# Substitutions in an antibody Fv modelled against a TfoX N-terminal domain-containing protein

The surface covered by the binder consisted mainly of loops, rich in methionine, proline and phenylalanine and interspersed with a few charged side chains. It belonged to a TfoX N-terminal domain-containing protein from Chloroflexota, and the binder was an antibody Fv.

Target sequence: MPEMPKFTKSSAEVVERFRAALDRHAAPDLVLKPMFGYQCAWINGNMATGLFADEWWVRVSEPDRDALLALPGAHPFEPMPGRSMGRYVVLPPDVAAGTADLDAWLTKAFEFTRSMPPKVK

Starting Fv: VH: QVQLQESGPGLVKPSETLSLTCTVSGGINDASIFSWIRQPPGKGLEWIGYIWIDFPPKYNPSLKSRVTISVDTAKNQFSLNLNSVTAADTAVYYCARSSFVILPSGGHTAVLDVWGQGTPVTVSS VL: DIVMTQSPLSLPVTPGEPASMSCRSSQSLLRSNGYSFLDWYLQKPGQSPQLLIYLASKRFSGVSDRFSGSGSGTNFTLKISRVEAEDVGVYYCMQLAKWPYTFGPGTKVDIK

Folding the sequences together gives this model.
Amino acid sequence: MPEMPKFTKSSAEVVERFRAALDRHAAPDLVLKPMFGYQCAWINGNMATGLFADEWWVRVSEPDRDALLALPGAHPFEPMPGRSMGRYVVLPPDVAAGTADLDAWLTKAFEFTRSMPPKVK
Amino acid sequence: QVQLQESGPGLVKPSETLSLTCTVSGGINDASIFSWIRQPPGKGLEWIGYIWIDFPPKYNPSLKSRVTISVDTAKNQFSLNLNSVTAADTAVYYCARSSFVILPSGGHTAVLDVWGQGTPVTVSS
Amino acid sequence: DIVMTQSPLSLPVTPGEPASMSCRSSQSLLRSNGYSFLDWYLQKPGQSPQLLIYLASKRFSGVSDRFSGSGSGTNFTLKISRVEAEDVGVYYCMQLAKWPYTFGPGTKVDIK
């Protein structure tokens, strides 16, 4: 059998930007824990934001999801084709690059995730 | 290289629960999606469901009331339970792994890149 | 569910000659990114399925360039430019556009 397709890593630039953002939002309940080889930030066992290759997704309330999806360049997070992940949205590239309101969207994601029931593990 | 191996009983009585385990050599990859797919004798393939760790599993609606898929990362295993089996559930059961393929455009797809050898299961009195 | 059909269901072939088979879906597999989410698998006798083609036309790593896929939307074709004995088996198309993902009934390729 031929060689299997390789897992695509996030670029070093996007990883550095992601970690810098988490440092700006540091809190005792915010934990960086990779998920399936991609960087992911957790609050009380719930995923709040993370990377999927070079895409940066956030988990937000439904009103914030609708507002974010109205921006050019945002789209639903669909790790499996044809299945949207509810309140998970991929940030527009200009937001993810920090040339627009990145920290405001991260604040909304962390506030929403903090409002969720805690999960173990 | 990742390899998958199904294990479990080859014979199950009607109305009982079919329980299968898939062992993942080389460990469970965080970026992998694990699936169960079956093939009735002389017939085509059918997705049972899949799981990506810490996301809700997804089940074929035709089976969803009877099926549970779970992962034990400490044992490098994922499992299938299918309740209340009948003769219609007789099949070869495959476990499989999906990997993501990132496209030049920045989108992606998933491919079933690794399959187990398959384990035959017969439902009979 | 998206219904997949394949023709012919049985395809006798002569080694060295080309072969072609079709796959059809009840709904478009084309997504907004311009790709059709259609894969081709080969199940050789006594073996598990193996991936040949993804996204209608892209060869999986290590798959011979004798295999080519084409088509978009609802109609797809798999071609083998020169059949070899090792190509015997059942070829399945599968859609990955909408859950539950579904396979076609298969085209059984046998040597004449």

Every structure and binding outcome here was computed, and nothing was measured. Binder residues carry the prefix H: (heavy chain) or L: (light chain), and target residues have no prefix. Numbering runs sequentially along each chain. Each step was built on, and compared with, the best design up to that point, called the baseline.

## 1. H:F100R

In CDR-H3, H:F100 lay against target residues F52 and P79. With H:F100R adopted, the target was predicted to be held more weakly, and the baseline stood. The arginine could not be placed reliably. Its charged, flexible side chain was probably a poor substitute for a phenyl ring resting on nonpolar rings.

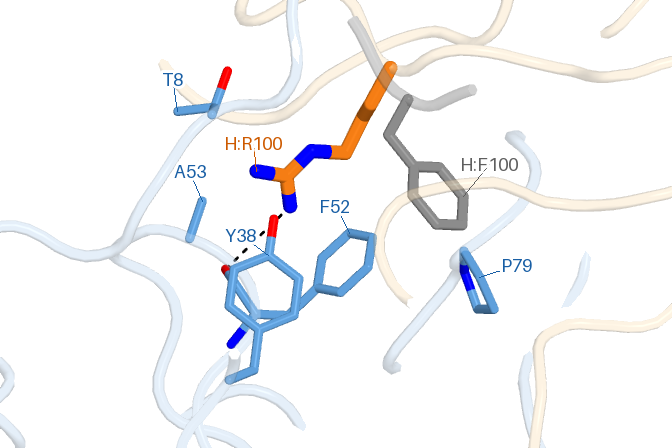
H:F100R, with the old side chain in gray, the new one in orange, and target residues T8, Y38, F52, A53 and P79 in blue. In every panel, a dashed line is a polar contact in that particular model; the text counts only contacts that most of the models share.

## 2. L:Y101K

L:Y101, in CDR-L3, contacted M80 and hydrogen-bonded to the P81 backbone. L:Y101K was predicted to be detrimental to binding and was dropped. No dependable position emerged for the lysine. Tyrosine combines a broad packing face with a rigidly held hydroxyl, a pairing that lysine presumably could not reproduce.

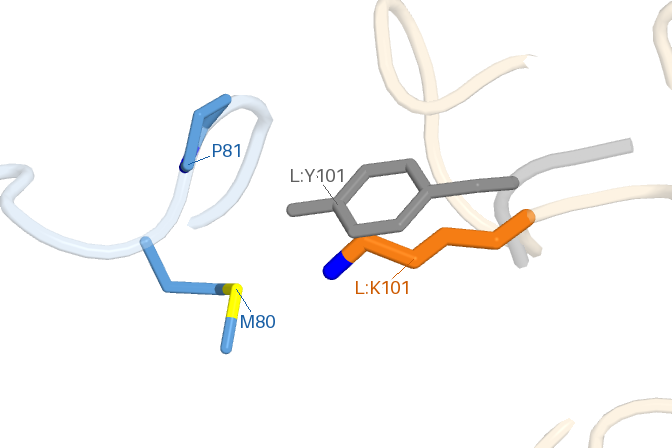
L:Y101K beside target residues M80 and P81.

## 3. L:L96S

Also in CDR-L3, L:L96 rested on P81. The complex bearing L:L96S was modelled as looser than the baseline, so leucine stayed. The placement of the serine was uncertain, but a short polar side chain would be expected to cover the proline ring less well.

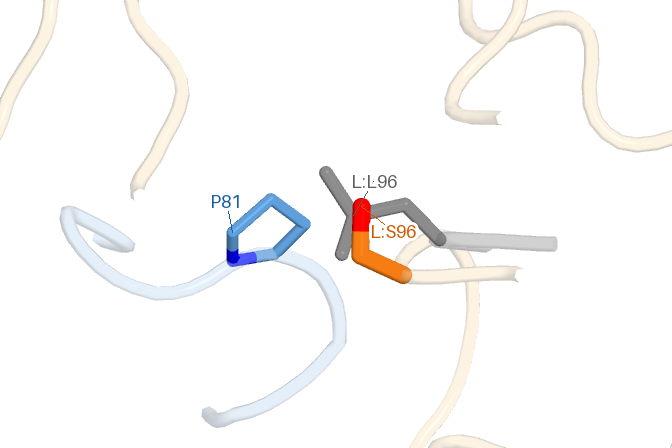
L:L96S beside target residue P81.

## 4. H:A31S and L:S61N

This step changed H:A31, which contacted F7 and F36 from CDR-H1, and L:S61, which contacted E3 from CDR-L2. The prediction put the variant on par with the baseline, and neither substitution was kept. H:S31 only grazed F7, F36 and G37, while L:N61 met M4, which L:F60 no longer reached. These small shifts may have mattered little or cancelled out.

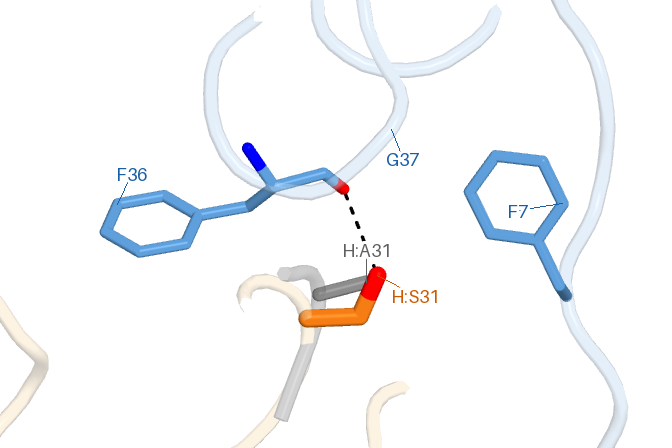
H:A31S with target residues F7, F36 and G37.

## 5. H:F55I and H:H108R

H:F55, in CDR-H2, lay against M47 and M85. H:H108, in CDR-H3, contacted F52 and P79 and hydrogen-bonded to the backbone of E78 and P79. With H:F55I and H:H108R in place, a weaker hold on the target was expected, and the pair was rejected. Neither new side chain had a well-defined position, and this step alone could not separate their effects.

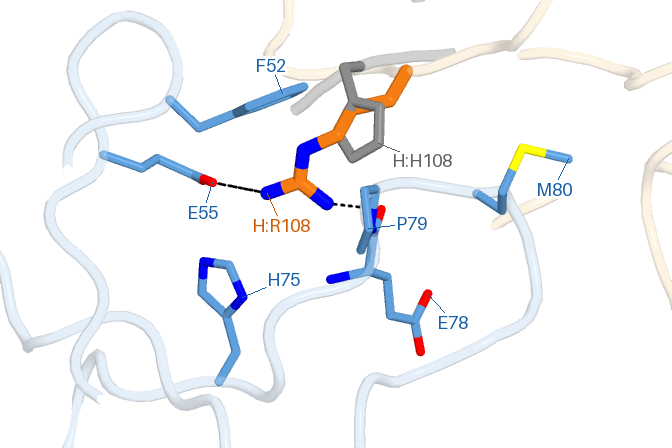
H:H108R among target residues F52, E55, H75, E78, P79 and M80.

## 6. H:F55I

H:F55I alone replaced the ring touching M47 and M85 with a smaller, branched side chain. It was predicted to be strongly beneficial for binding and entered the baseline. H:I55 retained M47 and reached M35 and F36. Elsewhere, H:D30 gained contact with P34 and a hydrogen bond to the G37 backbone, and H:W52 reached M80, although H:A31 lost its packing on F36 and L:F60 lost M4. The compact side chain may have let the target loop around F36 settle more closely against the heavy chain. The result also implicated H:H108R in the decline at step 5.

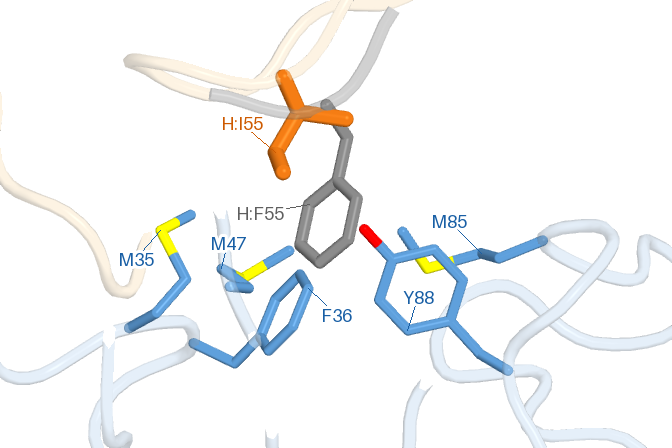
H:F55I with target residues M35, F36, M47, M85 and Y88.

## 7. H:F100M and H:H108M

Methionine replaced both H:F100, now touching F36, F52 and P79, and H:H108, which still lay on F52 and P79 and bonded to the E78 and P79 backbone. The resulting complex was computed to be far looser, and the baseline was unchanged. Neither methionine could be located with confidence. Exchanging flat rings for flexible chains probably cost shape complementarity, though the share of each substitution was unknown.

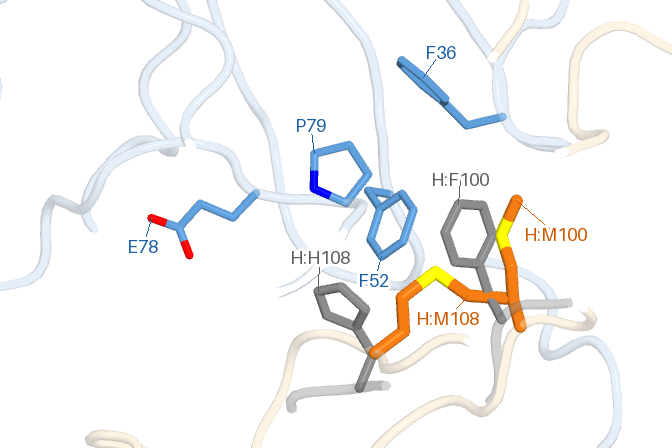
H:H108M and H:F100M laid onto the earlier design's pose, with target residues F36, F52, E78 and P79.

## 8. H:W52S and L:F37Y

H:W52, in CDR-H2, spanned M35, F36, P79 and M80, and L:F37, in CDR-L1, rested on P81. The variant with H:W52S and L:F37Y came out as a tighter predicted binder, and both substitutions were carried forward. H:S52 merely brushed M35 and F36, and L:Y37 stayed on P81. Meanwhile, H:I33 gained contact with F36, as did H:D54 with W42. Removing the bulky indole may have let neighbouring residues approach the target, but neither substitution was tested alone.

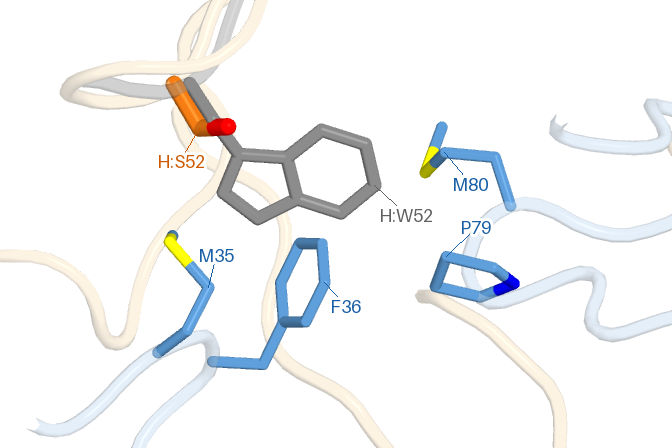
H:W52S with target residues M35, F36, P79 and M80.

## 9. H:D30Q and L:W99E

H:D30, in CDR-H1, contacted P34 and M35 and hydrogen-bonded to the backbone of M35, F36 and G37. L:W99, in CDR-L3, lay against R83. Adopting H:D30Q and L:W99E was predicted to leave the target far more weakly held, so both were discarded. The model left both new side chains poorly defined. Glutamine, longer and uncharged, may have fitted the backbone less well than aspartate, and glutamate lacked tryptophan's flat face for R83. Either could have caused the decline.

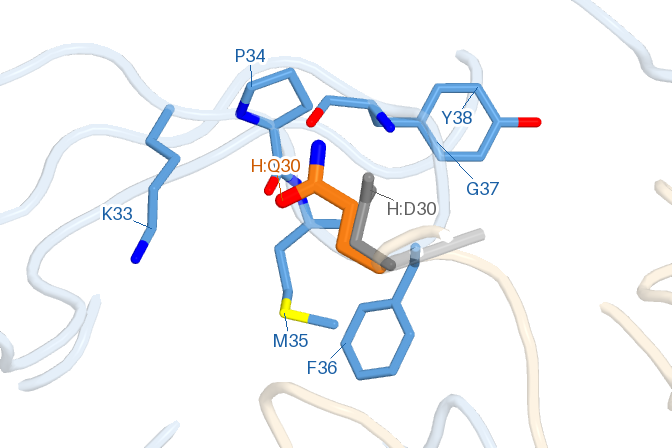
H:D30Q laid onto the earlier design's pose, with target residues K33 through Y38.

## 10. H:H108R

Arginine replaced H:H108, the histidine that lay on F52 and P79 and bonded to the E78 and P79 backbone, this time as a single substitution. It was predicted to be highly detrimental to binding and was not kept. H:R108 formed a salt bridge with E55 but made none of the histidine's contacts. H:D30 lost hydrogen bonds to F36 and G37, and H:I55 lost M35, while H:Y50, H:I102 and H:A110 gained contacts with R83, T8 and M80, respectively. The new charge pair apparently could not replace a compact ring that both packed and hydrogen-bonded.

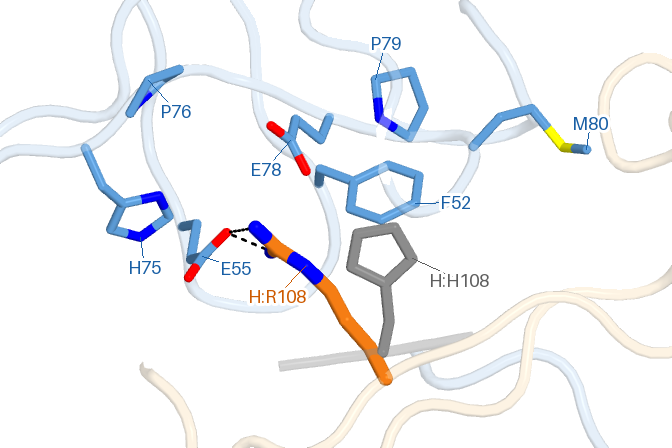
H:H108R with target residues including F52, E55, E78 and P79.

## 11. H:F100Y

H:F100Y added a hydroxyl to the ring that contacted F36, F52 and P79. The modelled complex was far looser than the baseline, and phenylalanine was retained. The tyrosine had no reliable placement, so contacts could not explain the result. The hydroxyl may have lacked room or a hydrogen-bond partner in this nonpolar site.

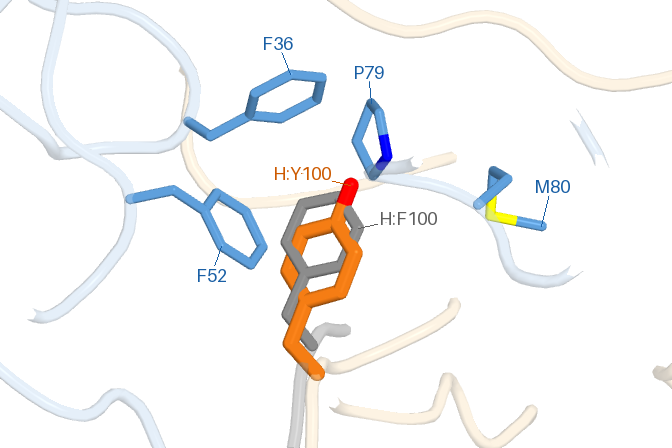
H:F100Y with target residues F36, F52, P79 and M80.

## 12. H:F100W

H:F100W put a larger ring in place of the same phenylalanine, against F36, F52 and P79. The computed outcome was a looser binder, and the baseline stood. H:W100 contacted F36 and F52 and exchanged packing on P79 for a hydrogen bond to its backbone, while H:I33 lost F36. Together with the arginine and tyrosine results, this suggested a site matched to phenylalanine in both size and polarity.

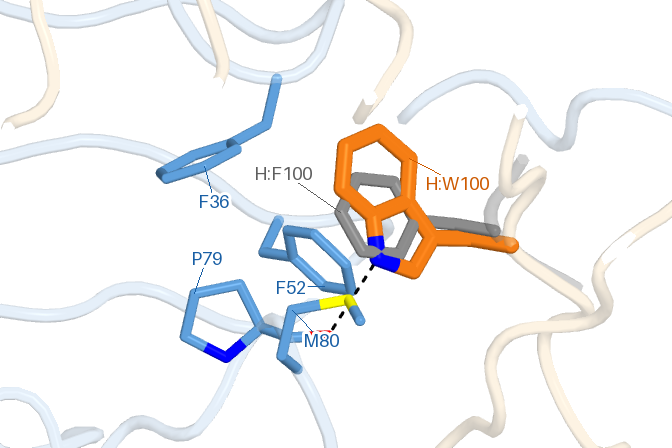
H:F100W with target residues F36, F52, P79 and M80.

## 13. H:A31V and L:L96F

In the baseline, H:A31 only skimmed F36 and G37, and L:L96 made marginal contact with P81. With H:A31V and L:L96F, the target was expected to be held far more weakly, and the pair was dropped. H:V31 packed against F36 and L:F96 against M80 and P81, but H:D30 lost its packing on P34 and M35 and its hydrogen bond to M35. Added bulk at either position may have shifted the binder from its preferred seating.

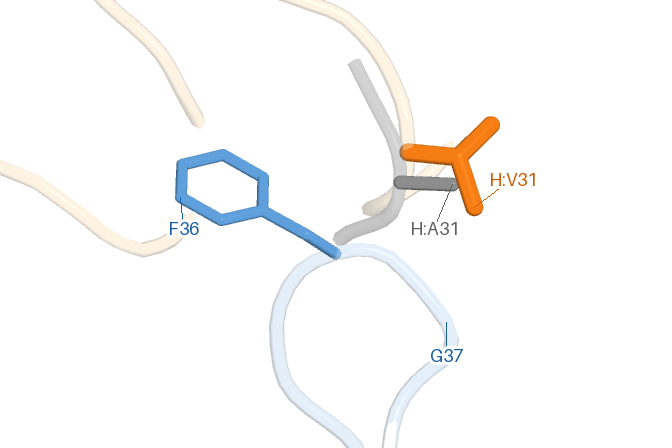
H:A31V beside target residues F36 and G37.

## 14. H:K58D and H:H108Y

H:K58, in CDR-H2, touched the like-charged R83, and H:H108 retained its contacts with F52, E78 and P79. The combination of H:K58D and H:H108Y was predicted to be very harmful to binding and was rejected. H:D58 did form a salt bridge with R83. H:Y108 packed against F52, E78 and P79 and bonded to the backbone of E78, but not that of P79. H:D30 lost hydrogen bonds to M35, F36 and G37. The larger ring may have fitted poorly, in keeping with step 10, although the charge reversal could also have contributed.

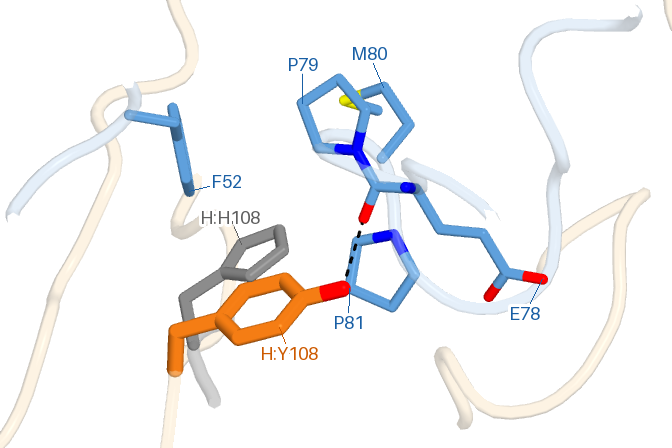
H:H108Y with target residues F52, E78, P79, M80 and P81.

## 15. H:S98I and H:A110I

Isoleucine replaced two small CDR-H3 residues: H:S98, which scarcely reached M80, and H:A110, which grazed M80 and P81. The complex was predicted to be tighter than the baseline, and both substitutions were kept. H:I98 packed against M80, and H:I110 against M80 and P81. Fuller burial of this nonpolar loop probably explained the gain, though the two effects were not separated. H:D30 lost its packing on M35 and hydrogen bonds to M35 and F36, so such losses did not always accompany a poorer result.

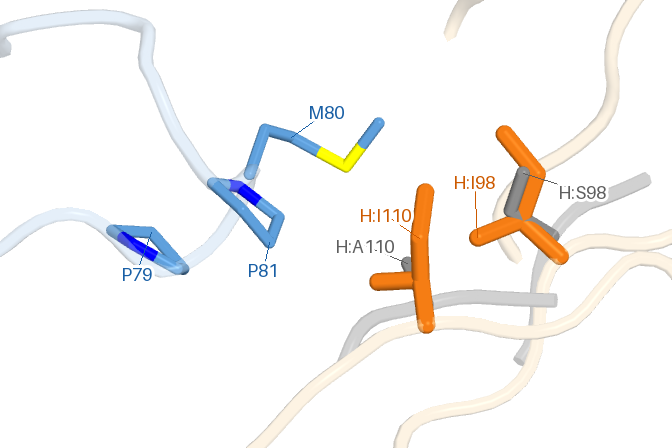
H:A110I and H:S98I with target residues P79, M80 and P81.

## The highest-ranked design

The best design of the series carried H:W52S, H:F55I, H:S98I, H:A110I and L:F37Y. Its predicted binding was far better than that of the starting Fv, and its interface was modelled with confidence.

Final Fv: VH: QVQLQESGPGLVKPSETLSLTCTVSGGINDASIFSWIRQPPGKGLEWIGYISIDIPPKYNPSLKSRVTISVDTAKNQFSLNLNSVTAADTAVYYCARISFVILPSGGHTIVLDVWGQGTPVTVSS VL: DIVMTQSPLSLPVTPGEPASMSCRSSQSLLRSNGYSYLDWYLQKPGQSPQLLIYLASKRFSGVSDRFSGSGSGTNFTLKISRVEAEDVGVYYCMQLAKWPYTFGPGTKVDIK

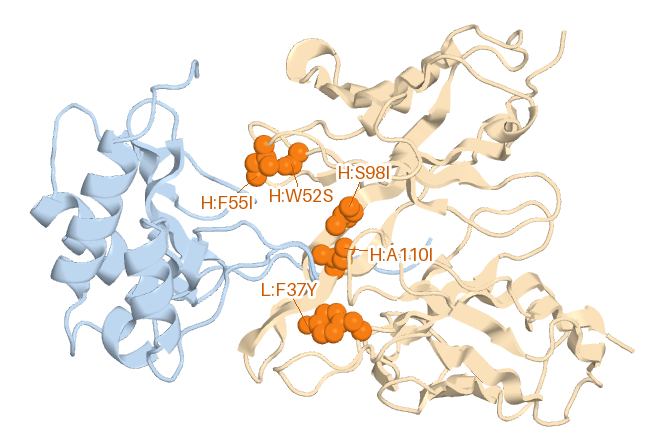
The whole final complex, with the target in pale blue, the binder in pale orange, and side chains that differ from the start as orange spheres.

## What this target wants from a binder

The predictions favored closely fitted, mostly nonpolar packing around F36, F52 and the P79–P81 loop. At H:100 they preferred phenylalanine to arginine, tyrosine and tryptophan. At H:108 they favored histidine, which packed while bonding to the target backbone. Around M80 and P81, the preferred side chains were tyrosine at L:101, leucine at L:96 and, as a pair, isoleucines at H:98 and H:110.

Near M35 and F36, the models favored less bulk: isoleucine at H:55, and serine at H:52 when paired with tyrosine at L:37. H:D30 remained against P34 and the F36 backbone. Salt bridges from H:D54 to K33 and from L:R31 to E78 also appeared in the final model, but those positions were never varied.

The predictions argued against placing charged side chains at H:100, H:108 or L:101, shrinking L:96 to serine, enlarging H:31 and L:96 together, or combining H:D30Q with L:W99E. New salt bridges did not rescue variants that had lost H:H108, so the favored course was to preserve the fitted rings and fill the remaining space around M80 and P81 with aliphatic side chains.